Side-chain changes in a nanobody against a Rhizobium plasmid stabilization protein

Target, a plasmid stabilization protein from Rhizobium (possibly a single domain of it): MTYEIRYTKDALDDLDRLYTYLVQYDLALAERAYTAVQAAISSLERLPLIHRMAKGGDPALREMVIAFGTTGYVVLYRIVSDDLLTVAAIRHQREDDYR

Starting nanobody: EVQLVESGGGLVQAGDSLRLSCTASGRISSNNPMAWFRQAPGKEREFVSVIRWSSGSTDYADSVRGRFSISADSAKNTVYLQMNSLKPEDTAVYYCAVLGFELDDGGRLPLLPPHWGQGTQVTVSS

This is the structural model for those sequences.
Amino acid sequence: MTYEIRYTKDALDDLDRLYTYLVQYDLALAERAYTAVQAAISSLERLPLIHRMAKGGDPALREMVIAFGTTGYVVLYRIVSDDLLTVAAIRHQREDDYR
Amino acid sequence: EVQLVESGGGLVQAGDSLRLSCTASGRISSNNPMAWFRQAPGKEREFVSVIRWSSGSTDYADSVRGRFSISADSAKNTVYLQMNSLKPEDTAVYYCAVLGFELDDGGRLPLLPPHWGQGTQVTVSS
């Protein structure tokens, strides 16, 4: 079973913010981080149910943790149907919220 | 599709000033940041400066802060880099870039996001 992946505006803004921040610090690092996040999100097409449920009681909300060096990223996504999910937020692990 | 054309490079002496221009054509979002990078021979491409069209907010690499200034003219779709007090270590090819993303035809993230210009050479002699 393969899921279509859609993105909220907030998720795209999160990715832009994270990438633009890293680019100012280290372009090679920014490119590797982007590639890791893009590849991890693409894996949700086949295996969206293997990641943990998000807190708050909504069984359709899940979090994918992406290891990256000594830190990582967290992708919050919603399983909308048997063949559709929506990426809702992306954050760095040291952030306290998704914005 | 965005096309970026840099101009204004050249050979100058240490202490001189130079102004680079980057004109964007094609489809460009006013929310996408525009940036300058540079690459000296044998080194990796490094960040120089960034500006957001809508807010005008800017930032700079520490090595150029206080000497370089980025600005934008949205009526001309052009971003400028004013380089003052140039040093030999500023010698590099300078690239303009757009940092934003657009999903592909299938709604997927592209493999690599920045769109680059061809670059303009700046050479600072001592």

The site was a largely helical face of the target, including exposed nonpolar side chains such as Leu12, Leu15, Tyr19, Val23, Leu27 and Tyr34, and polar ones such as Asp16 and Gln24. The starting nanobody met it with its CDR3 loop and several framework residues. All substitutions were in the binder, and numbering runs sequentially along each chain rather than by an antibody scheme. The structures and their effects on binding were all computed, and none was tested experimentally.

The Leu112Thr variant, in CDR3, was predicted to be on par with the starting design and was not kept. Leucine had only grazed the target's Tyr34 and Thr35, and threonine still grazed Tyr34, so the larger side chain had probably contributed little.

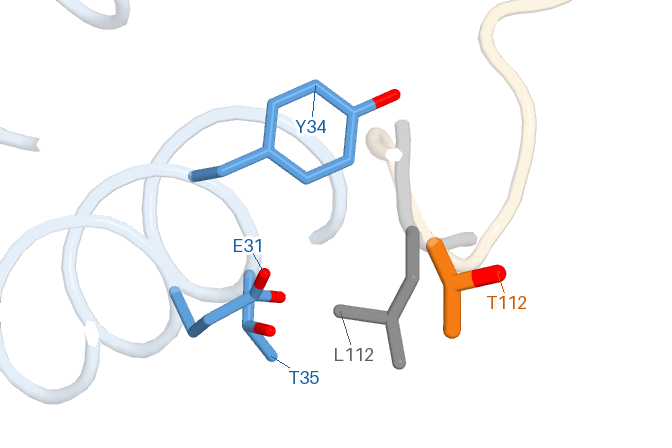
Leu112Thr near the target's Glu31, Tyr34 and Thr35, with the old side chain gray, the new one orange and target residues blue. The close-ups each come from a single predicted structure, whose polar contacts are dashed; the text goes by what most predictions agree on, which may be fewer bonds.

Pro110Met, also in CDR3, was predicted to strengthen binding and became the best design so far. Proline's backbone had hydrogen-bonded to the target's Tyr34, which methionine only brushed. The gains came elsewhere: the binder's Pro33 settled against the target's Asp16 and Thr20, and the binder's Val50 against Thr20, while some other contacts lapsed. Removing proline's rigid ring may have let the binder reseat itself.

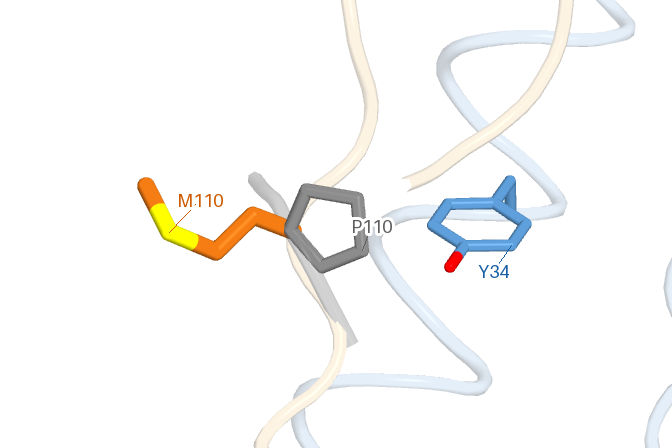
Pro110Met beside the target's Tyr34.

Introduced together into CDR3, Phe101Val, Arg108Val and Pro114His were a large predicted setback and were dropped. The complex could no longer be modeled reliably. Phe101 had lain against the target's Leu12, Leu15 and Tyr34, Arg108 had formed a salt bridge with its Glu45, and Pro114 had rested on its Leu27. Valine would cover less of that nonpolar patch than phenylalanine, but the blame could not be assigned to one substitution.

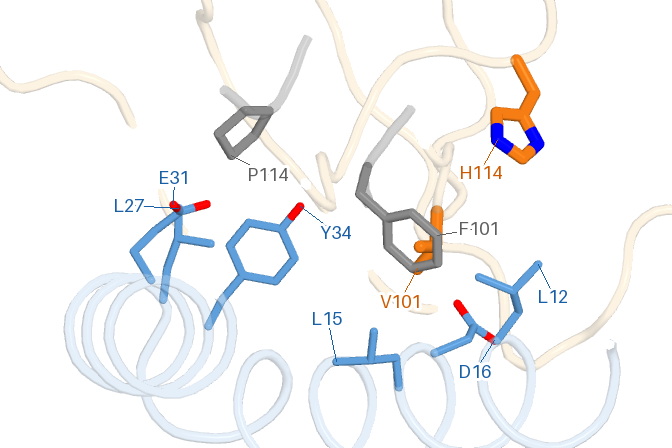
Phe101Val and Pro114His with the target's Leu12, Leu15, Asp16, Leu27, Glu31 and Tyr34.

The verdict on Pro33Lys, in CDR1, was a predicted impairment, and proline stayed. Lysine traded proline's close fit against the target's Asp16 and Thr20 for a salt bridge with Asp16. Although other contacts appeared, the binder's Val50 and Arg52 lost their hold on Thr20, and its Ser54 lost a hydrogen bond to the target's Asp13. The new charge pairing apparently did not repay that disturbance.

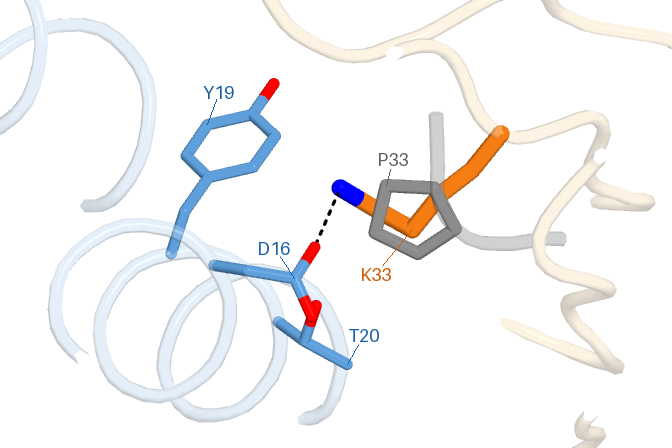
Pro33Lys with the target's Asp16, Tyr19 and Thr20.

Judged against the best design so far, Gly106Asp in CDR3 conferred essentially no change in predicted binding and was set aside. Neither residue made lasting contact with the target, so the added charge presumably sat in solvent.

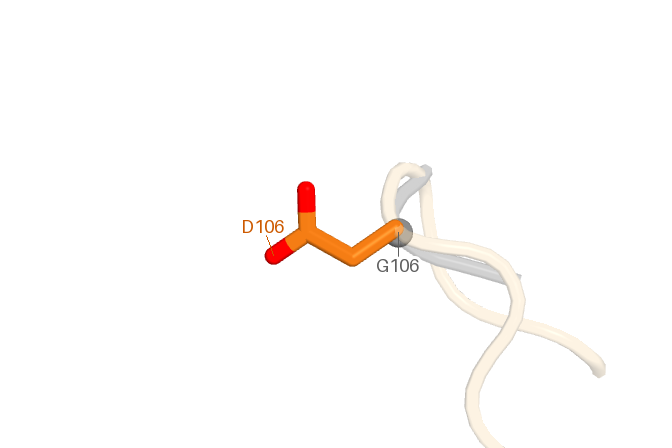
Gly106Asp, with no target residue close enough to be drawn.

The Gly106Ala variant was modeled to bind about the same, and glycine was retained. Alanine also stayed clear of the target. Its tolerance, like that of aspartate, suggested that this part of the loop did not depend on glycine's flexibility.

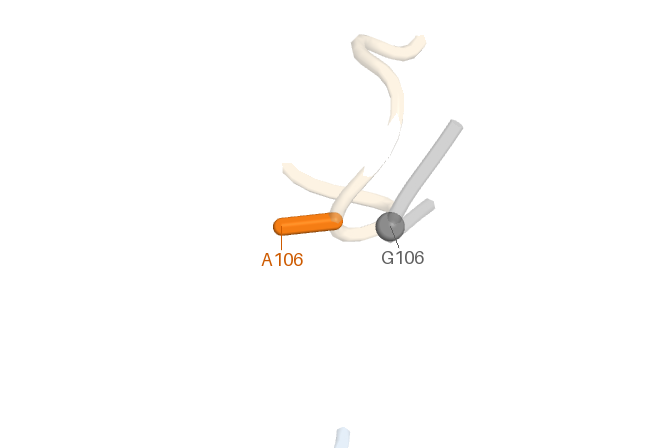
Gly106Ala, with no target residue near enough to appear.

Gly100Glu, in CDR3, was predicted to bind far more loosely than the best design so far and was discarded. Glycine had lightly touched the target's Tyr19, and with glutamate no dependable bound arrangement emerged. There may have been no room for a long, charged side chain, or the loop may have needed a backbone shape that glycine adopts easily.

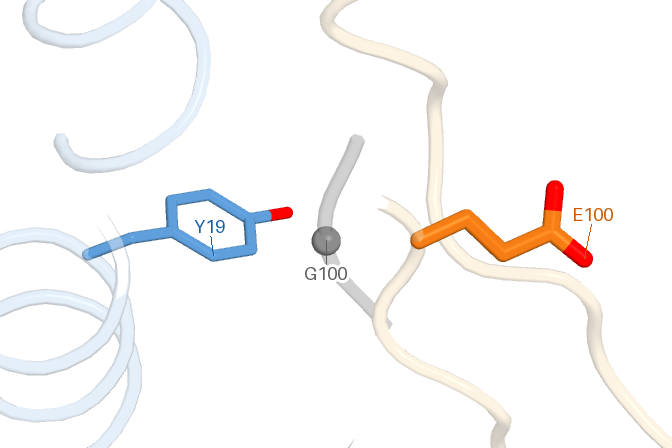
Gly100Glu beside the target's Tyr19.

Asp59Val, in CDR2, was predicted to strengthen binding greatly and joined Met110 in the best design so far. Aspartate had hardly reached the target's Gln24, whereas valine nestled against it. The binder's Arg52 exchanged a hydrogen bond to the target's Thr20 for salt bridges with Asp13 and Asp16 and a hydrogen bond to the Asp13 backbone, while the binder's Pro33 loosened its contacts. Valine is easier to bury than a carboxylate, and removing a negative charge may also have freed Arg52 to engage the acidic helix.

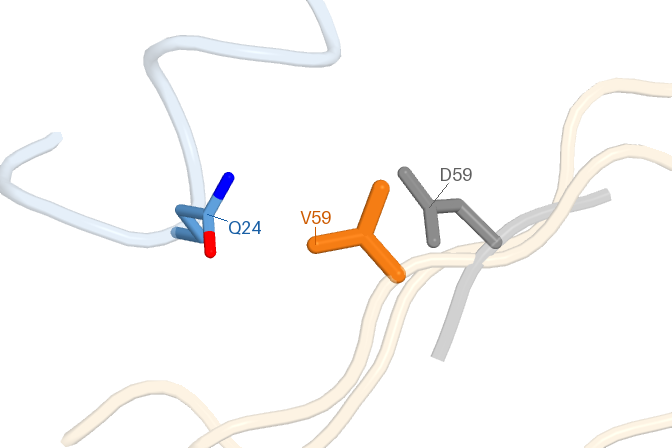
Asp59Val beside the target's Gln24.

Introduced into this updated binder, Pro33Lys was a large predicted setback and was again rejected. Proline now only skimmed the target's Asp16 and Thr20, and lysine both leaned on Asp16 and formed a salt bridge with it. However, the binder's Val50 again left Thr20, and its Arg52 lost contact with the target's Arg17 and the Asp13 backbone. In both backgrounds, lysine seemed to gain its salt bridge at the expense of CDR2.

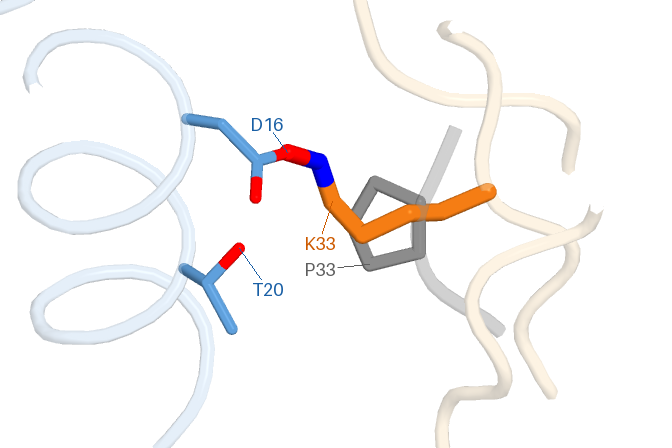
Pro33Lys with the target's Asp16 and Thr20.

The variant combining Asn31Tyr in CDR1 with Leu112Thr and Pro113Lys in CDR3 was a predicted improvement, and all three substitutions were carried forward. Asparagine had been at the fringe of the target's Leu12 and Asp16, while tyrosine's broad ring lay against both. Positions 112 and 113 made no persistent target contact before or after. The binder's Pro33 and Leu99 gained contact with the target's Tyr19, and its Ser54 switched hydrogen-bond partners from Asp13 to Asp16. Tyrosine was a plausible contributor, but it was never tested alone.

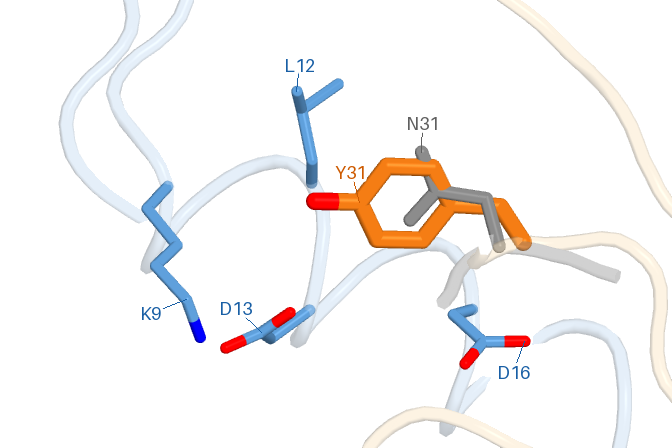
Asn31Tyr with the target's Lys9, Leu12, Asp13 and Asp16.

Against this new best design, Tyr31Val, Leu103Val and Leu109Phe together conferred greatly diminished predicted binding and were not kept. Val31 lost tyrosine's contacts, and Val103 in CDR3 touched the target's Tyr7 instead of Leu12. Phe109 gave up the target's Tyr7 and Leu15 for Tyr34 and Val37 while staying on Gln38. The binder's Met110 and Leu111, whose backbones by now hydrogen-bonded to Tyr34, lost those bonds. Uncovering Leu12 and displacing CDR3 could each have contributed.

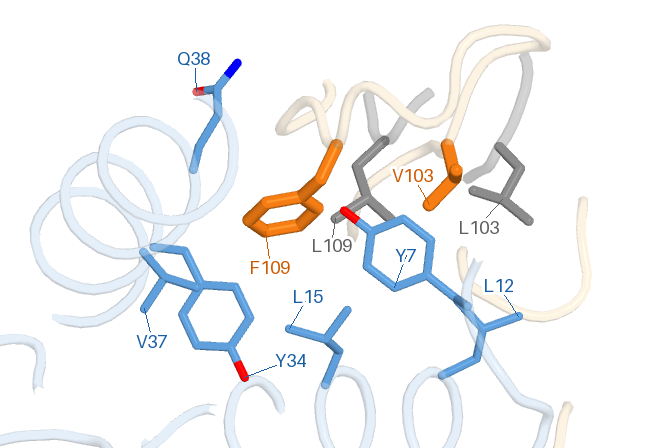
Leu109Phe and Leu103Val with the target's Tyr7, Leu12, Leu15, Tyr34, Val37 and Gln38.

With Ser54Asn, in CDR2, the interface was expected to bind about as well as before, and serine stayed. Serine's hydrogen bond to the target's Asp16 gave way to a glancing contact with Asp13. That bond was evidently dispensable, perhaps because water could replace it.

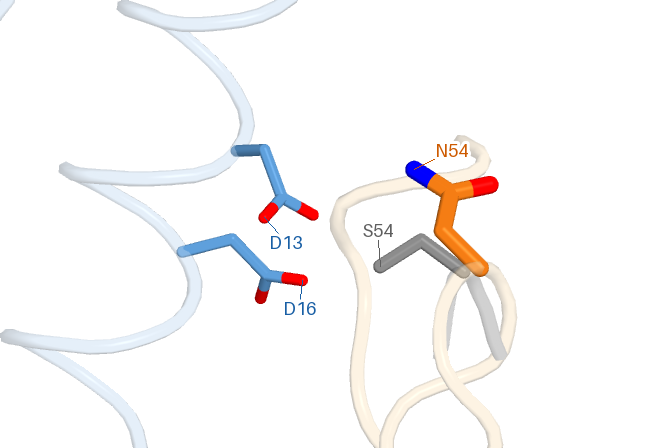
Ser54Asn with the target's Asp13 and Asp16.

A variant carrying Tyr31Lys, Phe101Tyr and Met110Lys was predicted to be far looser than the best design so far and was dropped. Lys31 only brushed the target's Leu12 and Asp16. Tyr101 kept contact with the target's Asp16 and Tyr34 but touched Leu12 in place of Leu15, and Lys110 lost the backbone hydrogen bond to Tyr34. The binder's Arg52 also lost its salt bridge with Asp16. These more polar side chains may have suited the nonpolar patch poorly, though their effects could not be separated.

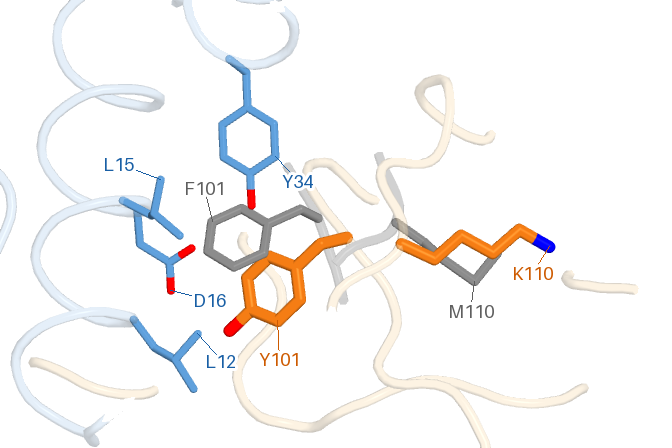
Phe101Tyr and Met110Lys with the target's Leu12, Leu15, Asp16 and Tyr34.

Tyr31Phe, Val59Ala and Leu103Ile together were predicted to weaken binding and were not adopted. Each preserved its predecessor's contacts: Phe31 with the target's Leu12 and Asp16, now adding Asp13, Ala59 with Gln24, and Ile103 with Leu12. Elsewhere, the binder's Pro33 left the target's Tyr19, and its Gly100 lost a backbone hydrogen bond to that residue. The local contacts did not explain the decline, although the weaker hold on Tyr19 may have mattered.

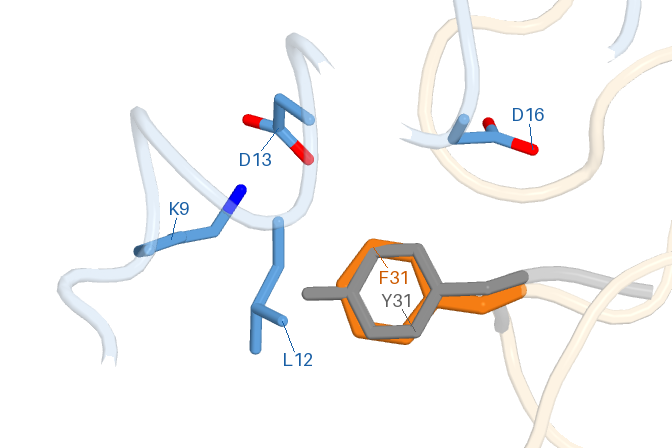
Tyr31Phe with the target's Lys9, Leu12, Asp13 and Asp16.

Introduced alone, Leu109Thr was a roughly neutral change for predicted binding, and leucine was retained. Leucine had fitted against the target's Tyr7, Leu15 and Gln38. Threonine kept Tyr7 and engaged Tyr34, hydrogen-bonding to it through both backbone and side chain. The polar interactions plausibly offset the lost nonpolar contact.

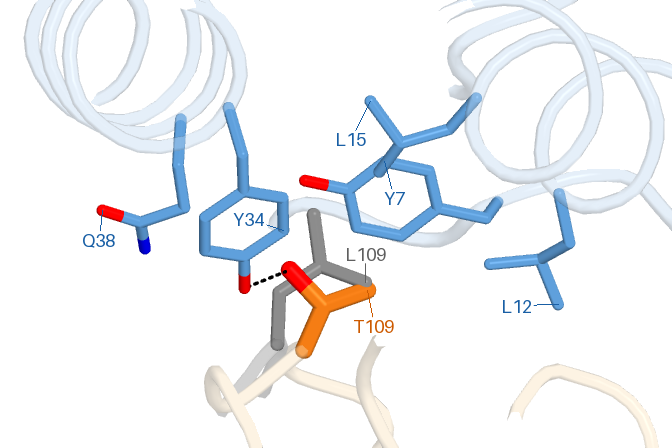
Leu109Thr with the target's Tyr7, Leu12, Leu15, Tyr34 and Gln38.

The verdict on Arg52Gln, Gly100Met and Met110Glu together was a severe predicted impairment, and the variant was discarded. No credible complex was obtained. Arg52 had stretched along the target's Asp16, Arg17 and Thr20, with a salt bridge to Asp16 that neutral glutamine cannot form. The backbones of Gly100 and Met110 had bonded to the target's Tyr19 and Tyr34, respectively. The result echoed Gly100Glu, but any of these substitutions could have contributed.

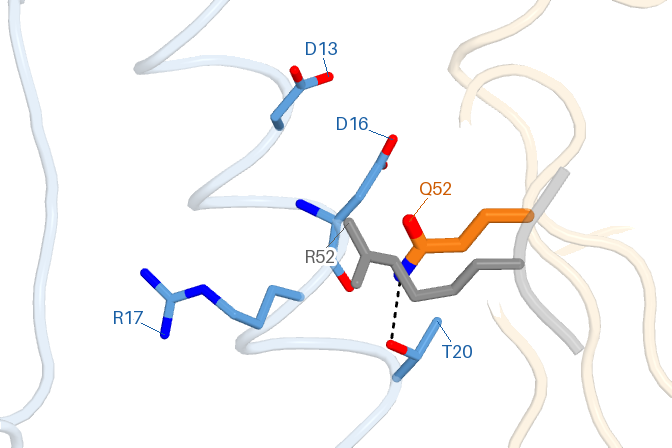
Arg52Gln with the target's Asp13, Asp16, Arg17 and Thr20.

Judged against the best design so far, Leu99Arg in CDR3 conferred diminished predicted binding and was rejected. Leucine had nestled among the target's Tyr19, Val23 and Leu27. Arginine left that patch to form a salt bridge with the target's Glu31, and the binder's Gly100 and Pro114 lost their contacts with Tyr19 and Leu27, respectively. An exposed ion pair was probably poor compensation for burying that nonpolar surface.

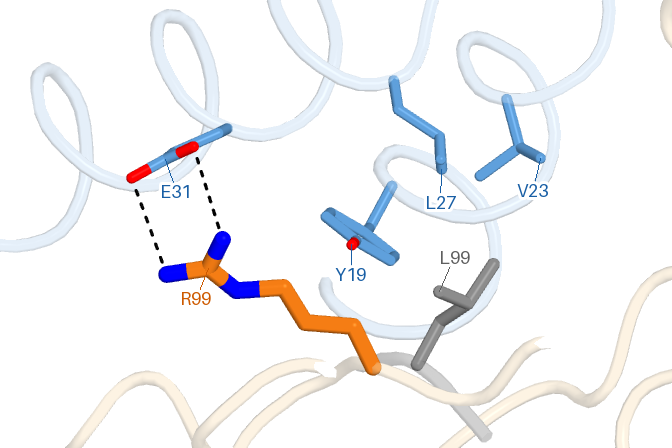
Leu99Arg with the target's Tyr19, Val23, Leu27 and Glu31.

The best design overall carried Asn31Tyr, Asp59Val, Pro110Met, Leu112Thr and Pro113Lys. It was predicted to bind far better than the starting nanobody, and its interface was modeled with confidence.

Final nanobody: EVQLVESGGGLVQAGDSLRLSCTASGRISSYNPMAWFRQAPGKEREFVSVIRWSSGSTVYADSVRGRFSISADSAKNTVYLQMNSLKPEDTAVYYCAVLGFELDDGGRLMLTKPHWGQGTQVTVSS

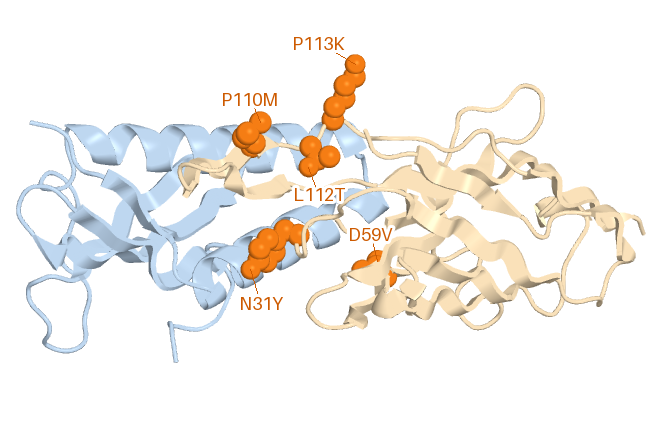
The whole final complex, with the target pale blue, the binder pale orange and the side chains that differ from the start as orange spheres.

The predictions favored a binder that covered this target's nonpolar surface. The binder's Leu99, Phe47, Pro114 and Trp116 shared the stretch from the target's Tyr19 to Leu27, while its Tyr31, Phe101, Leu103 and Leu109 covered the region around the target's Leu12, Leu15 and Tyr34. Single substitutions supported valine over aspartate at binder position 59, methionine over proline at 110, leucine over arginine at 99, proline over lysine at 33, and glycine over glutamate at 100. The case for aromatic rings at 31 and 101, and for arginine at 52 facing the target's Asp16, rested on contacts and combined substitutions and was less certain. Backbone hydrogen bonds from CDR3 to the target's Tyr19 and Tyr34 completed the modeled interface.

Binder positions 54, 106, 109 and 112 tolerated the small or polar replacements tried singly. The changes to avoid, according to the predictions, were a long side chain at 100 and a long, positively charged one at 33 or 99, where a new salt bridge came at the cost of existing close contacts.